# Fitting a minibinder to a Crp/Fnr family regulator

The target is a Crp/Fnr family transcriptional regulator from Flavobacteriales. The site is largely helical, with strands along one side, and offers aromatic and aliphatic side chains bordered by charged ones.

Target sequence: MYSLQEIIHHYYPISEQSFNKIEALVMKVEMPKKTIVFDPKQYEPKFYFIAKGSARVYVVDDEGNEVSYILFLEKDYLLSFDGYLHQKPSYEYIELLEDSVLYELNTEDLKYLYETDLELANFGRVLADKFAYYTESRFIDRLSLSATARYIKLIETYPEILQRIPLKYIASYLGITQVSLSRIRAKI

Starting minibinder, 66 residues: MSLQEAKDLLEEAINEKNVHEKIMLLLHTLFGTEMEFAVKGKKIPKEEREQRIAVFKRAMEIYKAT

Folding the sequences together gives this model.
Amino acid sequence: MYSLQEIIHHYYPISEQSFNKIEALVMKVEMPKKTIVFDPKQYEPKFYFIAKGSARVYVVDDEGNEVSYILFLEKDYLLSFDGYLHQKPSYEYIELLEDSVLYELNTEDLKYLYETDLELANFGRVLADKFAYYTESRFIDRLSLSATARYIKLIETYPEILQRIPLKYIASYLGITQVSLSRIRAKI
Amino acid sequence: MSLQEAKDLLEEAINEKNVHEKIMLLLHTLFGTEMEFAVKGKKIPKEEREQRIAVFKRAMEIYKAT
Repeated sequence: MYSLQEIIHHYYPISEQSFNKIEALVMKVEMPKKTIVFDPKQYEPKFYFIAKGSARVYVVDDEGNEVSYILFLEKDYLLSFDGYLHQKPSYEYIELLEDSVLYELNTEDLKYLYETDLELANFGRVLADKFAYYTESRFIDRLSLSATARYIKLIETYPEILQRIPLKYIASYLGITQVSLSRIRAKI
Repeated sequence: MSLQEAKDLLEEAINEKNVHEKIMLLLHTLFGTEMEFAVKGKKIPKEEREQRIAVFKRAMEIYKAT
């Protein structure tokens, strides 16, 4: 389990003074596996860091099938981008895949910190940049790497993922069927 | 997000002061849609796929320039 300080410094180093400001607004919360943290039917003006646990982002298609396309582990953050930007419910779900410990902030408090503290504003820009470059990397990998190469990259980046995340969500994250994933795993 | 919605959001982002936030939304949504197509095995017209890729690349260029 990561401390709030460890998570923040993973992204951007800040002074103790700036840390005390954000820490004062954070609530440490525990949520069970399968909790829907963000739901398309209700907007929650919340932001979370994962201190312990995992999550997925998914949508439900017109046929009622779930499509998972982002997986989160410790130190990642959870935010509904559409809801955050437009103050309205998003079209996607974020669900916890394990019993989790989260650091919770109200998004309005986070905006206030960004407007009033330079180090925290820089921290916020790094969060945005890392997500933008992550998204670009995922998009490019889909266009340029084989499914096998994407799988190898995933397990090299997150060696524990096979023990923690159900194979159906890993297959969805890779953009392949579970049968294809089984075939890939059998050959390695 | 439909292709037309993506094009409209890109135009809004280019012409407005809050370009970073709109570009982040566009990148996230285009990526999510691409993964949805991939997982479902849906074939989309080649021209539409190419236009979605072009919008994504343009959005990322704008993001990196700001």

Nothing here is measured in a lab: structures and outcomes alike are computed predictions.

The binder meets the site with its second and third helices. Helix 2 runs from the target's Leu85 past Tyr69 to Val67, while helix 3 follows the target helix carrying Asp129, Ala132, Glu136 and Phe139. Each step modifies the working design, meaning the best design so far.

## Helix 2 and the aromatic patch

Step 1. With F31Y introduced, predicted affinity for the target falls. The binder's Phe31 lies against the target's Tyr69, Thr135, Arg138 and Phe139. Tyrosine keeps these neighbours and adds a hydrogen bond to Arg138, but the binder's Ala38, Ile53 and Met60 each lose some packing. Accommodating the hydroxyl may cost more than the bond returns, and Phe31 stays.

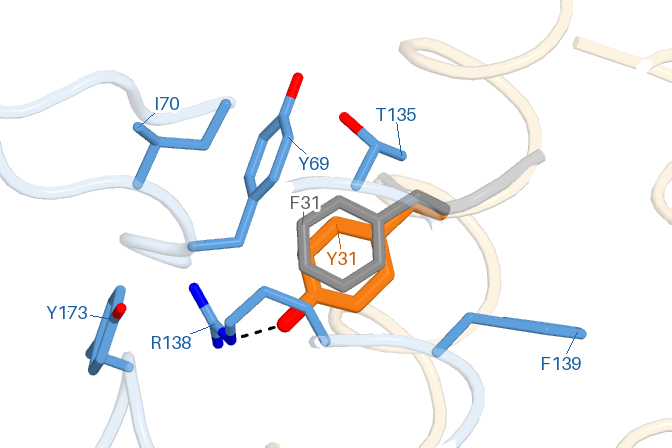
F31Y, with the old side chain gray, the new one orange, and target residues including Tyr69, Arg138 and Phe139 blue. In every panel, a dashed line is a polar contact in that particular model; the description keeps to bonds found in a majority of the models.

Step 2. For the L25V variant, modelled binding is about level with the working design. The binder's Leu25 touches the target's Asp82, Leu85 and His86, whereas the shorter valine meets Phe81 and Leu85. Either hydrophobic side chain seems adequate, and leucine is retained.

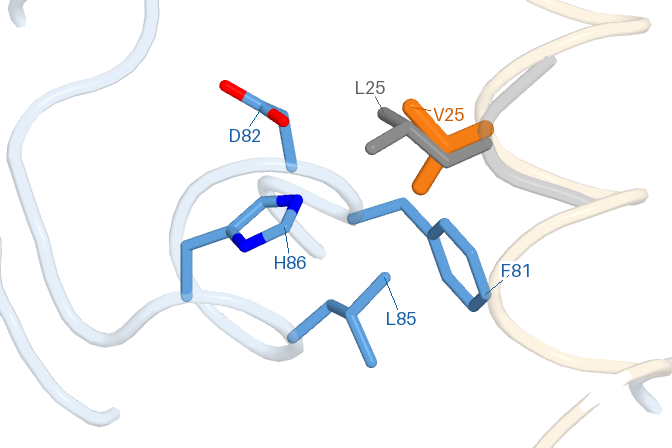
L25V beside the target's Phe81, Asp82, Leu85 and His86.

Step 3. In the T29I variant, predicted recognition of the target is essentially unchanged. The binder's Thr29 only grazes the target's Tyr91, while isoleucine rests against it. Nearby packing is both gained and lost, with no evident net benefit, so the edit is not kept.

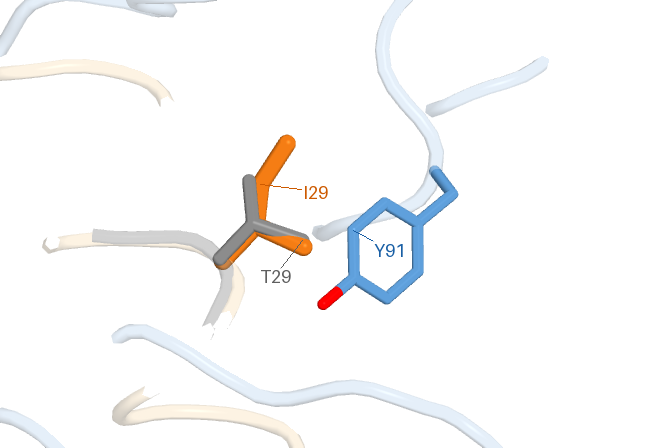
T29I beside the target's Tyr91.

## Helix 2 and the target's strands

Step 4. With E36R+V39A introduced, computed affinity falls. The binder's Arg36 reaches the target's Val59 as well as Val67, but Ala39 loses valine's contact with the target's Ser172. The binder's Glu34 and Ala38 also lose packing. This step alone cannot apportion the loss, and both edits are dropped.

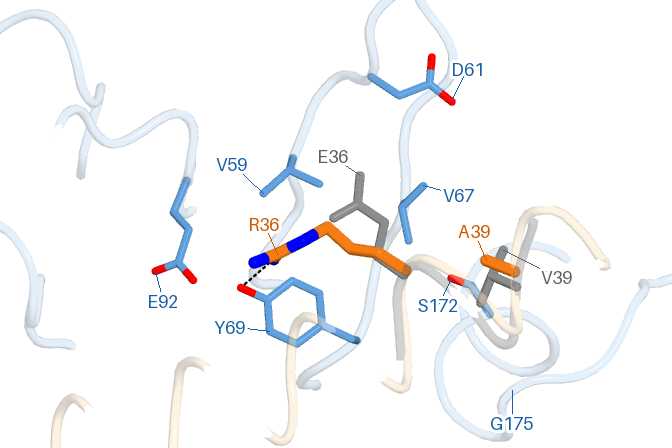
E36R+V39A with target residues including Val59, Val67 and Ser172.

Step 5. For G32R, the predicted result is a gain in binding over the working design. The binder's Gly32, lacking a side chain, hardly reaches the target's Tyr69. Arginine lies along the target's Val59 and Tyr69 and forms a salt bridge with Glu92, although the binder's His28 stops packing against that glutamate. Arginine plausibly suits this gap because its hydrocarbon stem covers nonpolar surface while its tip meets an opposite charge. G32R is carried forward.

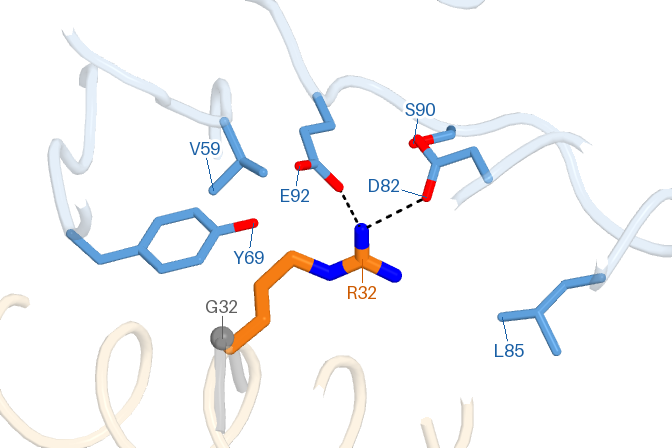
G32R with target residues including Val59, Tyr69 and Glu92.

## Both helices at the centre of the site

Step 6. In the F31N variant, modelled recognition is poorer. Of the target residues that surround the binder's Phe31, asparagine packs against only Thr135. It hydrogen-bonds to the target's Arg142, which loses its salt bridge with the binder's Glu34. The new polar contacts apparently fail to replace the ring in this arrangement, and the edit is set aside.

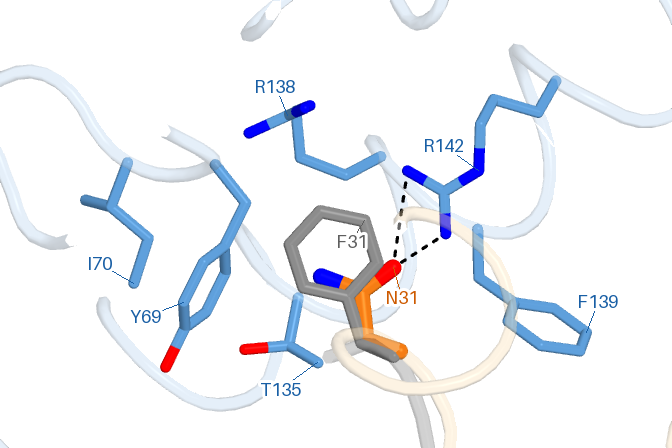
F31N with target residues including Tyr69, Thr135, Phe139 and Arg142.

Step 7. With Y63F introduced on helix 3, expected affinity drops. The binder's Tyr63 hydrogen-bonds to the target's Asp129 side chain and to the backbone of Ala128 and Asp129. Phenylalanine preserves the packing against Asp129 and Ala132 but makes none of these bonds, suggesting that the hydroxyl matters. Tyr63 stays.

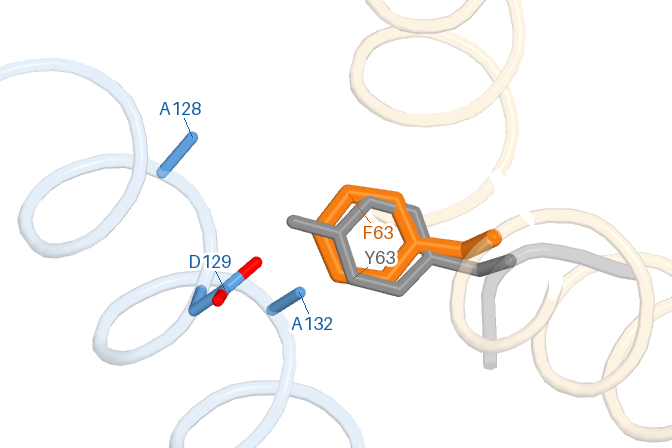
Y63F beside the target's Ala128, Asp129 and Ala132.

Step 8. For E21R+F31N, computed binding shows a loss relative to the working design. The binder's Glu21 only brushes the target's Tyr84, while arginine touches Leu85 and bonds to its backbone. The binder's Asn31 again gives up most of the ring's packing. Whatever Arg21 contributes, it does not rescue the pair, and neither edit is kept.

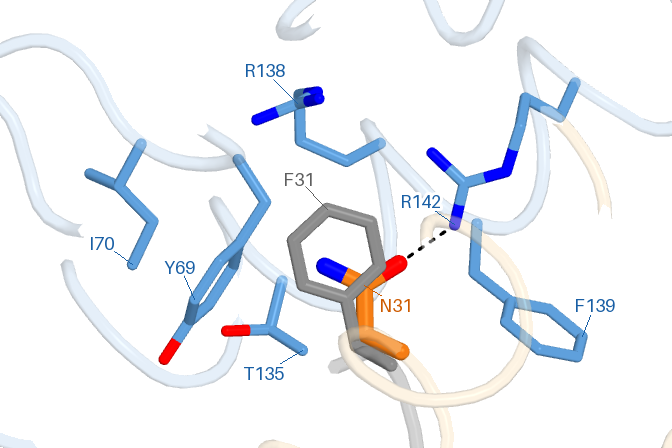
The F31N edit of this pair, with target residues including Thr135, Phe139 and Arg142.

Step 9. In the H28L+F31N variant, recognition is predicted to be poorer. The binder's Leu28 contacts the target's Phe81, Phe131 and Thr135 but cannot make histidine's hydrogen bonds to Tyr69 and Glu92. The binder's Asn31 touches only Thr135. Either change could contribute, and both are discarded.

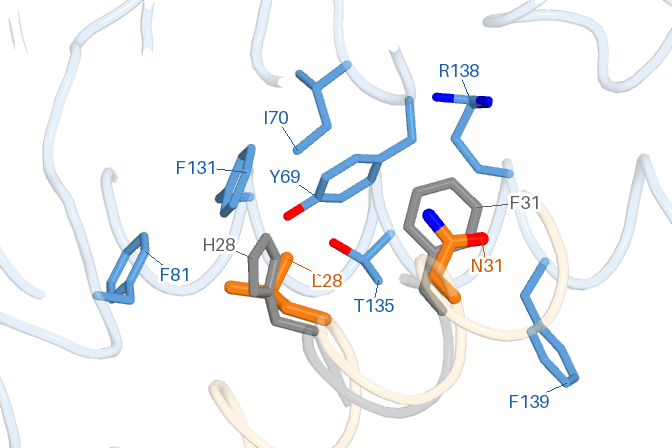
H28L+F31N with target residues including Tyr69, Phe81, Phe131 and Thr135.

## The rim and its charges

Step 10. With V39A introduced alone, predicted affinity holds about steady. The binder's Ala39 keeps the contact with the target's Val67 and loses Ser172, and the salt bridge from the binder's Glu34 to the target's Arg142 disappears. This hints that E36R, or the combination, explains step 4, though the background now includes Arg32. Val39 stays.

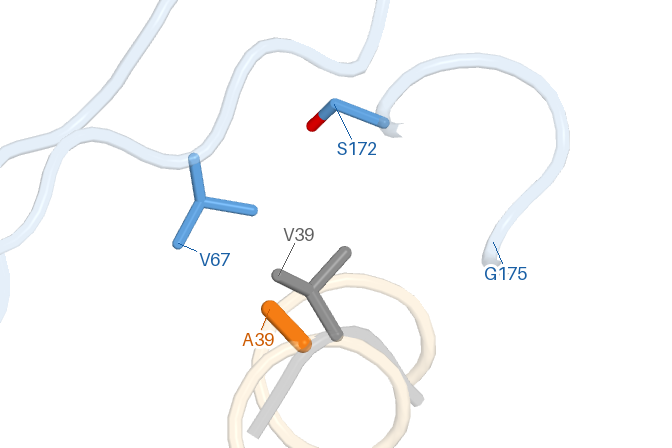
V39A beside the target's Val67, Ser172 and Gly175.

Step 11. For R32L+R49A, modelled binding falls short of the working design. The binder's Leu32 still covers the target's Val59 and Tyr69 but has no charge to pair with Glu92. Replacing the binder's Arg49 removes a like charge near the target's Arg142 and leaves no stable contact. The missing salt bridge is a likely cause, although the edits are not separated. Neither is kept.

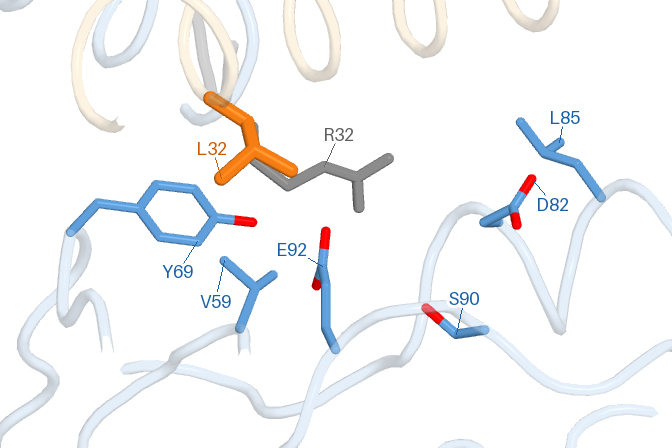
The R32L edit of this pair, with target residues including Val59, Tyr69 and Glu92.

Step 12. In the H20D+E34Q variant, predicted recognition is better. The binder's His20 skims the target's Arg125 and Asp129, and aspartate makes no lasting contact. The binder's Gln34 gives up glutamate's salt bridge to the target's Arg142, but packs against Arg142 and Phe139 and hydrogen-bonds to the Phe139 backbone. An amide can donate such a bond where a carboxylate cannot, yet neither edit can be credited alone. Both are carried forward.

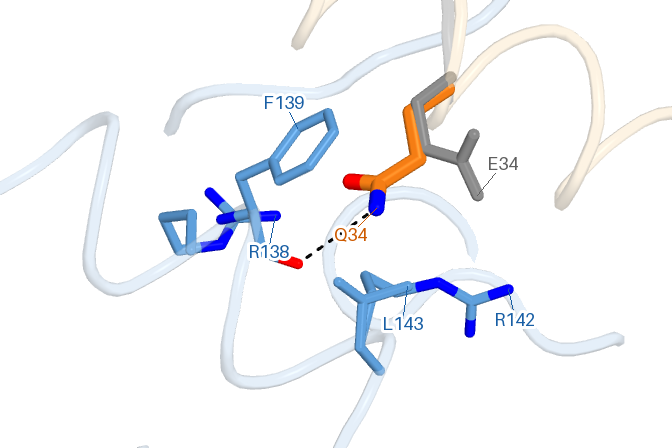
The E34Q edit of this pair, beside the target's Arg138, Phe139, Arg142 and Leu143.

## The middle of helix 2

Step 13. With F31N introduced into this working design, computed affinity rises. The binder settles into a different pose, in which Asn31 leaves phenylalanine's old neighbours, lies against the target's Phe81 and Phe131, and hydrogen-bonds to Glu92. The binder's Glu21 trades the target's Leu85 for a salt bridge with Lys111, while the binder's Ile23 and Met24 pick up the target's Arg125 and Tyr84, respectively. F31N is carried forward.

The same edit loses in step 6, and the backgrounds differ only by H20D+E34Q. That pair presumably makes the new pose accessible, which illustrates how an edit's value depends on the surrounding sequence.

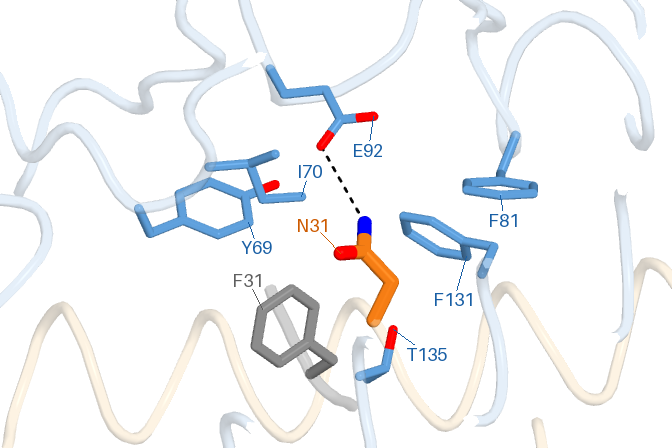
F31N, with the old binder laid onto the new pose and target residues including Phe81, Glu92 and Phe131.

## The end of helix 3

Step 14. For Y63K, the predicted result is a large loss of binding. The binder's Tyr63 supplies hydrogen bonds to the target's Ala128 and Asp129 and packing that extends to Ala132. With lysine, the binder cannot be placed reliably, so its new contacts are unknown. A flexible positive side chain seems a poor substitute for the ring and hydroxyl, even near an aspartate. Tyr63 stays.

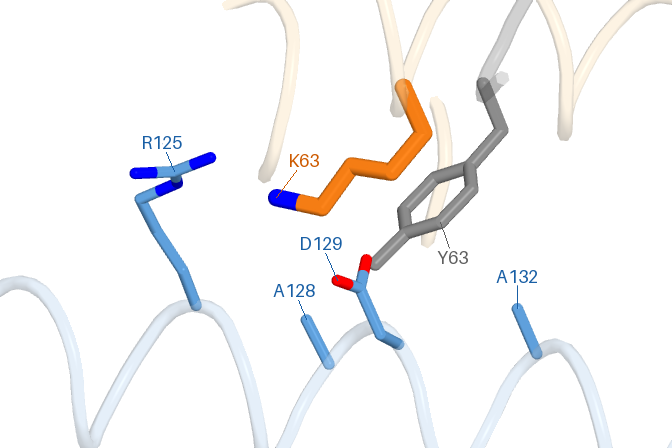
Y63K with the target's Arg125, Ala128, Asp129 and Ala132.

Step 15. In the T66S variant, modelled recognition is far poorer. At the binder's last position, threonine and serine both merely graze the target's Arg125, so local contacts do not explain the result. The pose moves, and the binder's Glu21, Ile23 and Met24 lose the partners gained in step 13. The edit is dropped.

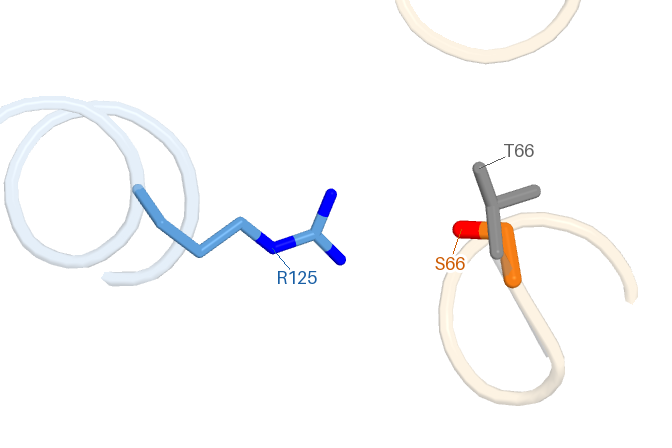
T66S near the target's Arg125.

Step 16. With Y63F+K64R introduced, expected affinity falls sharply. The binder's Phe63 keeps its packing and adds contact with the target's Arg125, including a backbone hydrogen bond, but loses tyrosine's bonds to Ala128 and Asp129. The binder's Arg64, like lysine, touches the target's Tyr133 and pairs with Glu136. The pose shifts with the same helix 2 losses, and neither edit is kept.

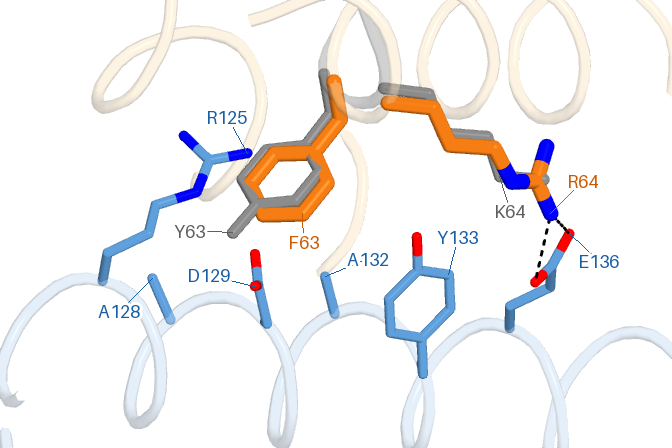
Y63F+K64R with target residues including Arg125, Asp129, Tyr133 and Glu136.

Step 17. For K64R alone, computed binding is far below that of the working design. Contacts with the target's Tyr133 and Glu136 survive and offer no explanation, but the pose again shifts and the same helix 2 contacts go. K64R thus suffices for a large loss, so step 16 cannot be blamed simply on the missing hydroxyl. The binder keeps Lys64.

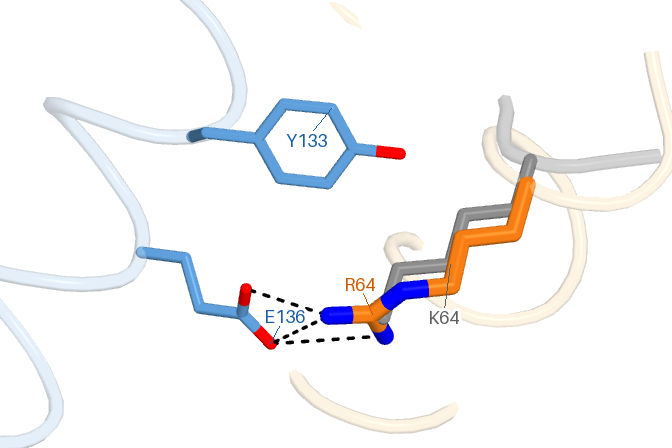
K64R beside the target's Tyr133 and Glu136.

## Helix 2 beside the target's Phe81

Step 18. In the H28K variant, predicted recognition is much poorer. The binder's His28 now rests against the target's Phe81, Asp82 and Leu85 and hydrogen-bonds to Asp82. Lysine instead meets the target's Tyr69 and Phe131 and forms a salt bridge with Glu92, in a shifted pose where the binder's Glu21, Ile23 and Met24 again lose their step 13 partners. The new bridge apparently does not repay the rearrangement, and His28 stays.

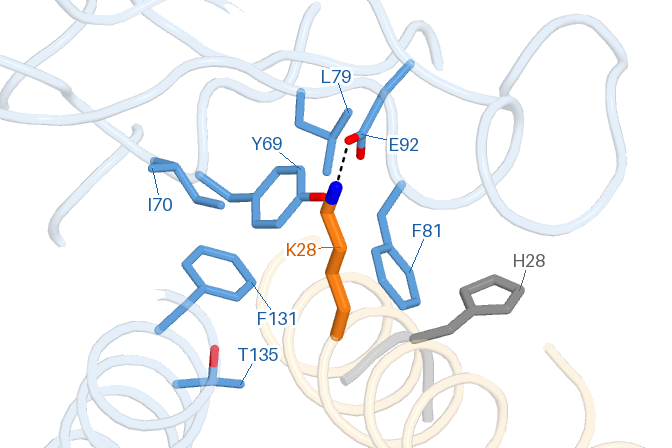
H28K, with the old binder laid onto the new pose and target residues including Tyr69, Phe81, Glu92 and Phe131.

## The interface as a whole

The best design is that of step 13, carrying H20D+F31N+G32R+E34Q. It is predicted to bind far better than the start, and its interface is modelled with confidence.

Final sequence: MSLQEAKDLLEEAINEKNVDEKIMLLLHTLNRTQMEFAVKGKKIPKEEREQRIAVFKRAMEIYKAT

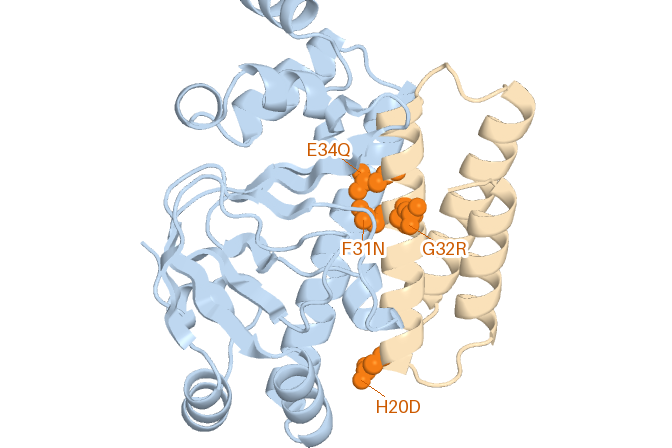
The final complex, with the target pale blue, the binder pale orange, and side chains that differ from the start as orange spheres.

The predictions favor a broad hydrophobic face with well-placed polar groups. On helix 2, the binder's Met24 and Leu27 cover the area around the target's Phe81, and Met35 and Val39 meet the target's strands. The binder's Phe37, Ile53, Phe56 and Met60 line the target helix from Ala132 to Leu143. Most of these positions are untested by edits, though 25 and 39 tolerate smaller nonpolar side chains in the earlier pose.

Among polar residues, the predictions favor histidine at binder position 28 for the target's Asp82, tyrosine at 63 for Asp129, and lysine at 64 for Glu136, with the binder's Glu21 reaching the target's Lys111. Binder position 31 prefers phenylalanine before Asp20 and Gln34 arrive, and asparagine afterwards. The binder's Arg32 earns its place while paired with the target's Glu92, but rests against Tyr91 in the final pose.

The predictions argue against removing the binder's Tyr63 hydroxyl, placing lysine at 28 or 63, or using Asn31 without its supporting edits. They also argue against assuming that conservative edits are safe: K64R and T66S each shift the pose and bring a large predicted loss.